Scientist: How does a small helical binder hold on to a surface where greasy side chains lie beside positively charged ones? It has to cover the first kind without stranding the second away from water or a partner. Our target is a ribonuclease from Alphaproteobacteria.

The target sequence is: MPKIVCGIDEVGRGALAGPLVVASVVFKNYQNVPKNIKDSKKTTQLFRKKIFRSIVNTAYIGTGCVDACIIDKIGITKATKIAVEQSIKSNICNKDIILIDGNIQLNSNHKIINVIKGDCNYISIAAASIVAKFIRDNIMVLKSLEHPVYHWEKNKGYGTKDHLLAIKLYGITEFHRKTYRM

The starting minibinder is: MSYVSKEILRLLAKAAKDLYEYKKKKFKNDPELMKKVREDYKENMEIIDELAKKSGYDLEDIMKE

The predicted pose of the binder on its target:
Amino acid sequence: MPKIVCGIDEVGRGALAGPLVVASVVFKNYQNVPKNIKDSKKTTQLFRKKIFRSIVNTAYIGTGCVDACIIDKIGITKATKIAVEQSIKSNICNKDIILIDGNIQLNSNHKIINVIKGDCNYISIAAASIVAKFIRDNIMVLKSLEHPVYHWEKNKGYGTKDHLLAIKLYGITEFHRKTYRM
Amino acid sequence: MSYVSKEILRLLAKAAKDLYEYKKKKFKNDPELMKKVREDYKENMEIIDELAKKSGYDLEDIMKE
């Protein structure tokens, strides 16, 4: 019987505002997965939306999310572990092997393999990156309607010149990670 | 059998709805843009609805809370 592989990736670790989002993805039938999924980093938002919809219809998905205020309280390393654990628990598919992009040490009974550049090398991690990014990008767009001066709809909370200037002019919000260097 | 938490689904649906309302107000006098705005909203809500169903939720119920 083939091994069931779960890919995990995070989005938002380096952002100055907004949550950390993690997704887990299992494909049970790889014949239906578009092969261009690995190129999603180089593609338009419209193309990413199409791929996201394909993933929803062909895969088992789990998610985890940790808010900026919690990241400030416990630190990014613990926040990432919590979000990864949430994503594993909420993904109802059994998982023979878990591939995680990055260096995250979990205390788990699952077989966990940490990989480098996993979104380039593993289809399930590439899909997890797309799922996490779709969710986080939409959260940041929503928050940008409440706090438009920071331009989160464009910068997604990352430290672009425009975001840093807005912080200097208008201060920080409850959605900023106060422990991060700005 | 939940893929995505109810909280995340509510945030996604609210994001799609609030962005639609914002763009509707902003572009109400441009029929070409409004057509694209309506189509994008419909597609976003279909995607969120599909995700909700696979997560074991009724999207209409989530949006009422």
């Amino acid at each position: 019987m083939p091994k069931i592989v779960c890919g995990i990736d995070e989005v938002g670790r380096g952002a100055l505002a907004g949550p950390l989002v993690v997704a887990s993805v299992v494909f049970k039938n790889y014949q239906n997965v578009p092969k261009n999924i690995k190129d999603s980093k180089k593609t338009t938002q419209l193309f990413r939306k199409k791929i996201f919809r394909s993933i929803v219809n062909t895969a088992y998905i789990g998610t985890g999310c940790v808010d900026a205020c919690i990241i400030d309280k416990i630190g990014i390393t613990k926040a990432t572990k919590i979000a990864v654990e949430q994503s594993i628990k909420s993904n109802i598919c059994n998982k023979d092997i878990i591939l995680i992009d990055g260096n995250i040490q979990l205390n788990s009974n699952h077989k966990i393999i940490n990989v480098i550049k996993g979104d380039c090398n593993y289809i399930s991690i590439a899909a997890a990156s797309i799922v996490a990014k779709f969710i986080r990008d939409n959260i940041m767009v929503l928050k940008s309607l409440e706090h438009p001066v920071y331009h989160w709809e464009k910068n997604k909370g990352y430290g672009t010149k425009d975001h840093l200037l807005a912080i200097k002019l208008y201060g920080i919000t409850e959605f900023h990670r106060k422990t991060y260097r700005m | 059998m939940s893929y995505v938490s109810k909280e995340i689904l509510r945030l996604l649906a609210k994001a799609a709805k609030d962005l639609y309302e914002y763009k509707k107000k902003k572009f109400k006098n441009d029929p070409e843009l409004m057509k694209k705005v309506r189509e994008d909203y419909k597609e976003n809500m279909e995607i969120i609805d599909e995700l909700a169903k696979k997560s074991g939720y009724d999207l209409e119920d989530i949006m009422k809370e």

Colleague: The structures and binding outcomes here are all computer predictions, not measurements. The binder's first helix lies along target Ile135, Ile139 and Leu142, while its second faces target Lys49, Phe52, Arg53 and Val56.

Scientist: In that second helix, Leu51 rests against target Val56. Would Leu51 to Phe be a step backward?

Colleague: No, it is a predicted step forward, and becomes the working design. The ring keeps Val56 and adds target Phe52 and Ile61, probably filling this hydrophobic patch more fully. Elsewhere, binder Val4 and Leu12 gain packing, while Ala15 loses target Leu142 and Asp40 loses its salt bridge to target Lys49.

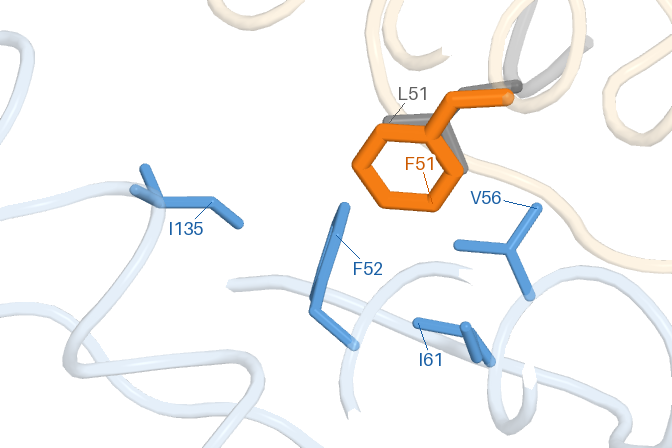
Leu51 to Phe, with the old side chain gray, the new one orange, and target Phe52, Val56, Ile61 and Ile135 blue. Each close-up shows one of several predicted models, with close polar atoms joined by dashes; the text counts only contacts that most of the models share.

Scientist: Binder Glu46 forms a salt bridge with target Arg53, and Ile47 lies against target Lys49, Phe52 and Arg53. What would you anticipate from Glu46 to Asp with Ile47 to Met?

Colleague: A large decline in predicted binding, with no reliable bound arrangement. The shorter acid may reach Arg53 poorly, or flexible methionine may fit less snugly, but the effects can't be separated.

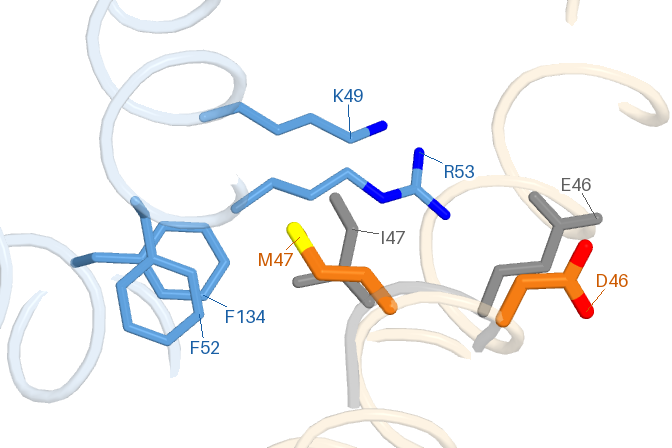
Glu46 to Asp and Ile47 to Met, beside target Lys49, Phe52 and Arg53.

Scientist: With only Ile47 to Val, at that same spot, is binding tighter than in the working design?

Colleague: No, it is predicted to be far weaker, and the binder's placement becomes uncertain. Valine is one carbon smaller, so this version of the binder may depend on isoleucine's extra reach.

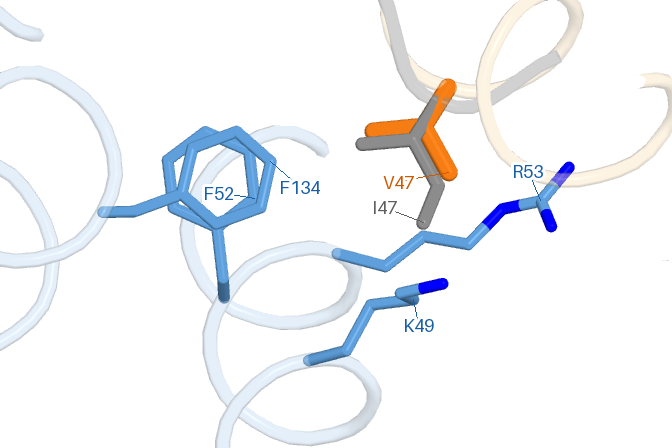
Ile47 to Val, near target Lys49, Phe52, Arg53 and Phe134.

Scientist: Met1, at the binder's tip, grazes target Tyr60, and Asp18 in the first helix touches target Leu142. Would Met1 to Ser with Asp18 to Ser set us back?

Colleague: No, predicted binding improves, and both edits are kept. Ser1 has no lasting contact, and Ser18 just brushes target Leu142 and Leu145. Binder Asp40 regains its bridge to target Lys49, and Lys54 settles against target Val56. Removing a charge beside leucines may help, though neither edit can take the credit alone.

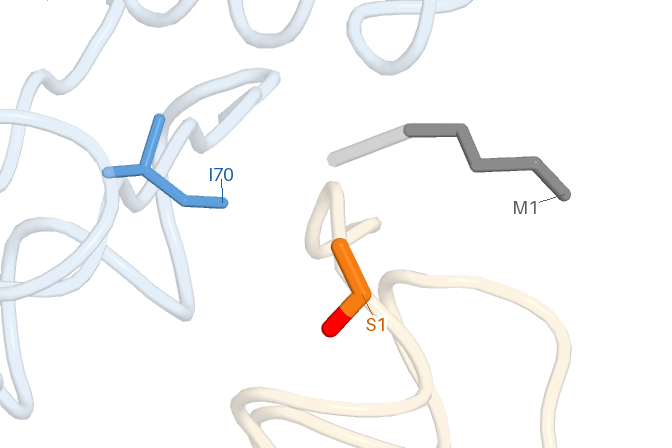
Met1 to Ser with target Ile70, the old binder superimposed on the new pose.

Scientist: Ser18 has that light contact, while Glu50 in the second helix lies against target Arg53, pairs with its charge and hydrogen-bonds to target Asn57. What do you expect from Ser18 to Leu with Glu50 to Trp?

Colleague: A steep predicted decline, leaving no dependable complex. Trading arginine's acidic partner for a bulky ring is a plausible cause, although the leucine could contribute.

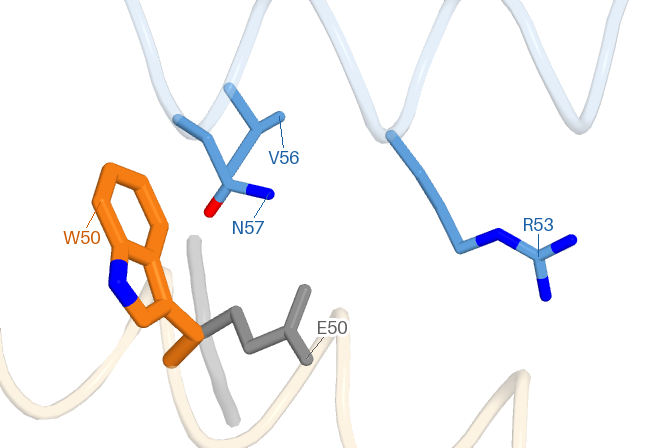
Glu50 to Trp, beside target Arg53, Val56 and Asn57.

Scientist: Binder Ile47 and Phe51 share target Phe52, with Phe51 also covering Val56 and Ile61. Does Ile47 to Val with Phe51 to Gln bind more tightly?

Colleague: No, modelled binding is far weaker, without a trustworthy docking position. Shrinking one side chain and making the other polar probably undermines their shared hydrophobic packing.

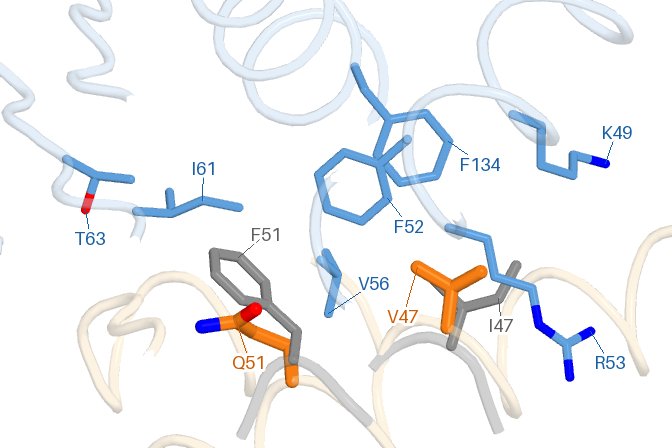
Ile47 to Val and Phe51 to Gln, facing target Lys49, Phe52, Arg53, Val56 and Ile61.

Scientist: In the first helix, Tyr3 skims target Thr63 and Leu11 contacts target Ile139. Would Tyr3 to Phe with Leu11 to Val lose ground?

Colleague: Yes, predicted binding worsens greatly. Yet Phe3 meets target Ile61 and Val11 still reaches Ile139, so the contacts don't explain the drop.

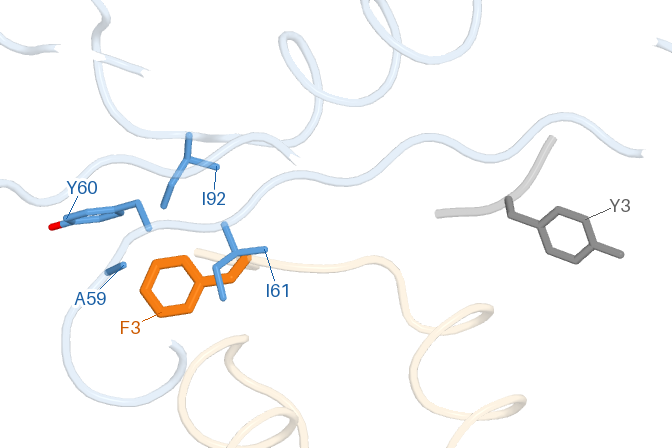
Tyr3 to Phe near target Tyr60, Ile61 and Ile92, the old binder superimposed on the new pose.

Scientist: Neither Ala13 in the first helix nor Ser55 in the second touches the target consistently. What would you anticipate from Ala13 to Gly with Ser55 to Met?

Colleague: A large predicted improvement, and both join the working design. Gly13 stays out of contact, but Met55 reaches target Thr63. Binder Val4 adds target Gly64, and Lys54 hydrogen-bonds to the backbone of target Ala59, though Glu50 loses its bond to target Asn57. The long methionine plausibly extends packing onto the target's strand, but its effect isn't isolated from the glycine's.

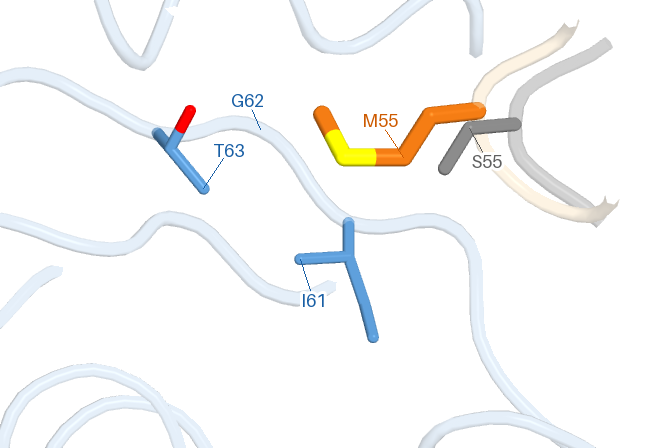
Ser55 to Met, beside target Ile61, Gly62 and Thr63.

Scientist: Binder Leu11 still sits on target Ile139. Does Leu11 to Gln bind more tightly than this new working design?

Colleague: No, predicted binding is essentially unchanged, so leucine stays. Gln11 touches target Ile139 and Leu142. Its methylene groups may supply enough packing while its amide remains exposed to water.

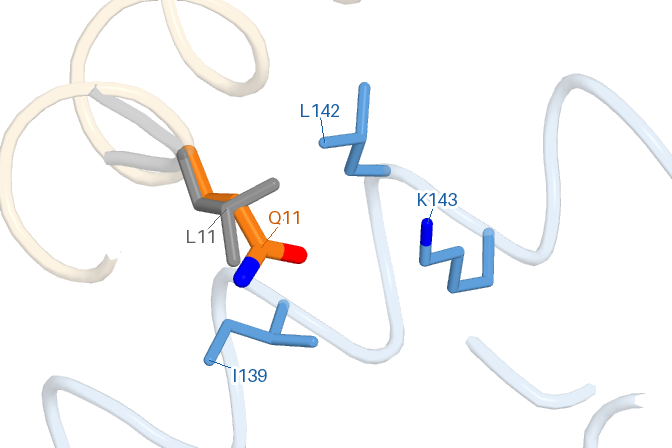
Leu11 to Gln, near target Ile139, Leu142 and Lys143.

Scientist: Next door, binder Leu12 nestles against target Phe134, Ile135 and Asn138. Would Leu12 to Asp be a step backward?

Colleague: Yes, a large one in the prediction, with no convincing bound structure. Burying a carboxylate against phenylalanine and isoleucine likely strips away its water without offering a compensating charge.

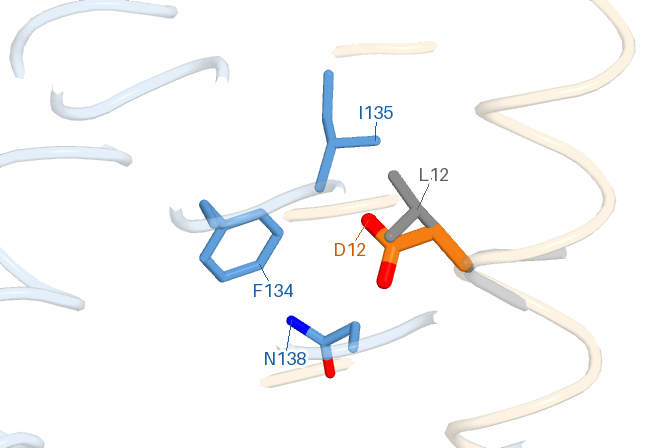
Leu12 to Asp by target Phe134, Ile135 and Asn138, the variant superimposed on the earlier design's pose.

Scientist: Binder Ile47 still contacts target Lys49, Phe52 and Arg53. What do you expect from Ile47 to Val in the present working design?

Colleague: Essentially no predicted change, and isoleucine stays. Val47 keeps Phe52 and Arg53 but not Lys49, while binder Met55 adds target Ile61. The same edit is very costly before the changes at positions 1, 13, 18 and 55, so support gained elsewhere may now cover for the missing carbon.

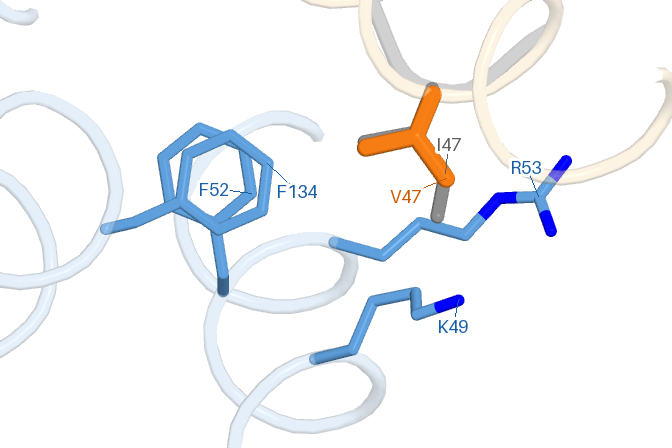
Ile47 to Val, with target Lys49, Phe52, Arg53 and Phe134.

Scientist: Binder Leu11 touches target Ile139, whereas Lys28, in a binder loop, has no regular target partner. Does Leu11 to Gln with Lys28 to Gly tighten binding?

Colleague: No, computed binding is about the same. Gln11 again meets target Ile139 and Leu142, and Gly28 makes no lasting contact, suggesting that this loop side chain matters little to the interface.

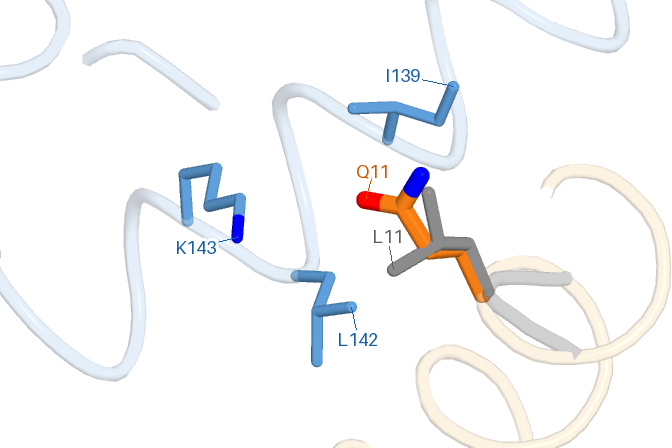
Leu11 to Gln, alongside target Ile139, Leu142 and Lys143.

Scientist: A helical turn beyond Leu11 and its contact with target Ile139, binder Lys14 leans on target Leu142. Would Leu11 to Gln with Lys14 to Glu be a setback?

Colleague: No, the prediction is more like standing still. Gln11 contacts both target residues, and Glu14 retains Leu142. Tolerance of the reversed charge suggests that this contact uses the side chain's carbon stem.

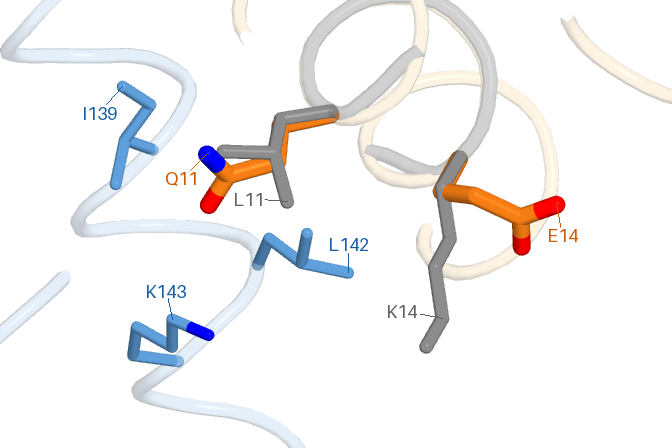
Leu11 to Gln and Lys14 to Glu, near target Ile139, Leu142 and Lys143.

Scientist: Binder Ser18 brushes target Leu142 and Leu145, and Glu39 in the second helix has no stable target contact. What would Ser18 to Asn with Glu39 to Lys do?

Colleague: Essentially nothing to predicted binding. Asn18 rests on Leu142, and Lys39 finds no steady partner. Position 18 seems to accept another small, neutral polar residue.

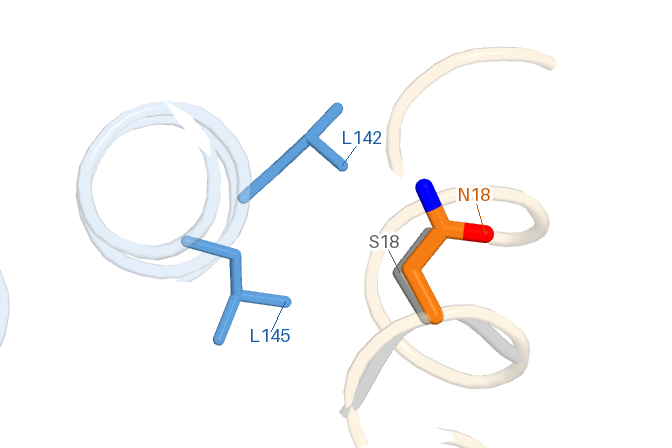
Ser18 to Asn, beside target Leu142 and Leu145.

Scientist: In the second helix, Glu43 forms a salt bridge with target Lys49, while Ile48 lacks a consistent target contact. Does Glu43 to Asp with Ile48 to His bind more tightly?

Colleague: No, modelled binding stays level. Asp43 pairs with target Lys49 and Arg53, and His48 meets target Phe134. Binder Leu19, Ile47 and Met55 also gain packing. The added contacts bring no clear benefit, perhaps because shielding polar groups from water offsets them.

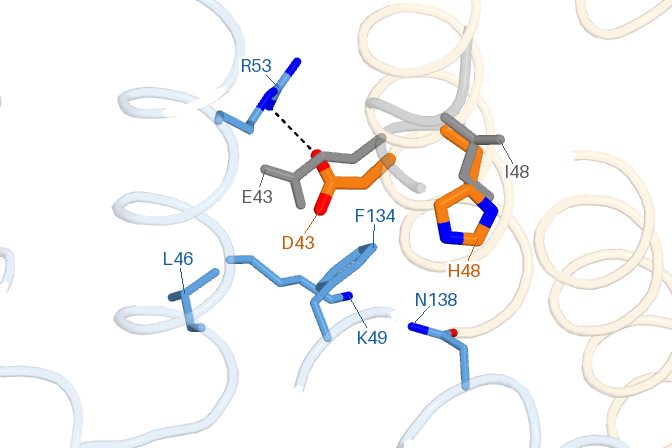
Glu43 to Asp and Ile48 to His, near target Lys49, Arg53 and Phe134.

Scientist: The working design keeps Glu43 paired with target Lys49, and its Phe51 now touches target Phe52, Val56, Ile61 and Ile135. Would Glu43 to Ile with Phe51 to Gln lose ground?

Colleague: Yes, predicted binding falls sharply, and the binder can't be placed reliably. Losing both a salt bridge and the aromatic packing probably explains it. Both designs containing Gln51 fare badly, but each carries another edit.

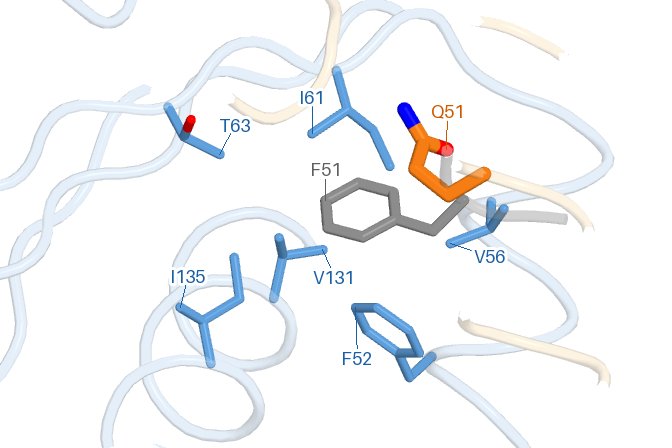
Phe51 to Gln, among target Phe52, Val56, Ile61 and Ile135.

Scientist: And what would you anticipate from Ile48 to His alone, given that this binder isoleucine has no regular target partner?

Colleague: Essentially no change in predicted binding, so it isn't kept. His48 touches target Phe134 and Met55 gains target Ile61, but binder Leu12 loses Phe134. One contact may simply replace another.

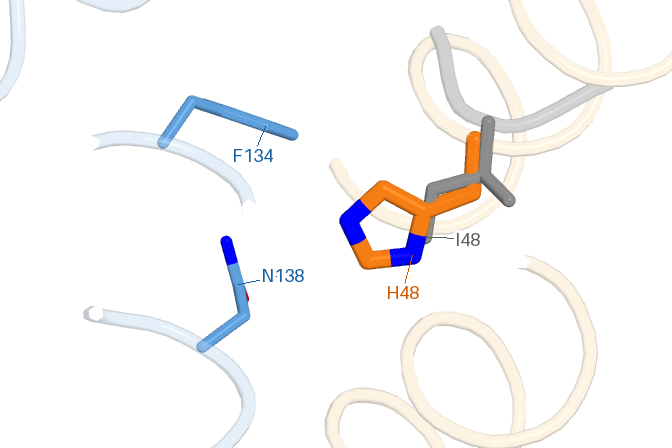
Ile48 to His, beside target Phe134 and Asn138.

Scientist: Which design comes out best overall?

Colleague: The one carrying Met1 to Ser, Ala13 to Gly, Asp18 to Ser, Leu51 to Phe and Ser55 to Met. It is predicted to bind far better than the start, with a confidently modelled interface.

Its sequence is: SSYVSKEILRLLGKAAKSLYEYKKKKFKNDPELMKKVREDYKENMEIIDEFAKKMGYDLEDIMKE

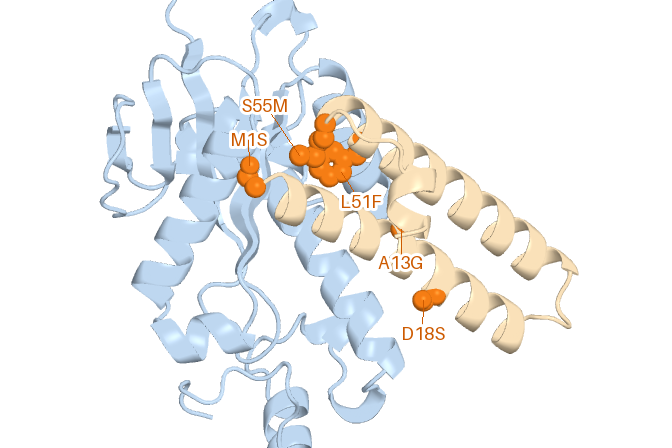
The final complex, with the target pale blue, the binder pale orange and side chains that differ from the start as orange spheres.

Scientist: So what does this target want from a binder?

Colleague: The predictions favor a hydrophobic center: an aromatic ring at binder position 51 against target Phe52, Val56, Ile61 and Ile135, and leucine at 12 against target Phe134 and Ile135. Isoleucine is the safer choice at 47, since valine is tolerated only in the best design's background. Methionine at 55, reaching target Thr63, is favored in combination with Gly13.

Beside that center, they favor keeping acids at binder positions 43, 46 and 50, facing target Lys49 and Arg53, though that evidence comes from paired edits. The edge is more forgiving, accepting glutamine at 11, either charge at 14, and serine or asparagine at 18. The predictions argue against burying an acid at 12 and, less cleanly, against a polar residue at 51, a bulky ring at 50, Asp46 with Met47, or Phe3 with Val11.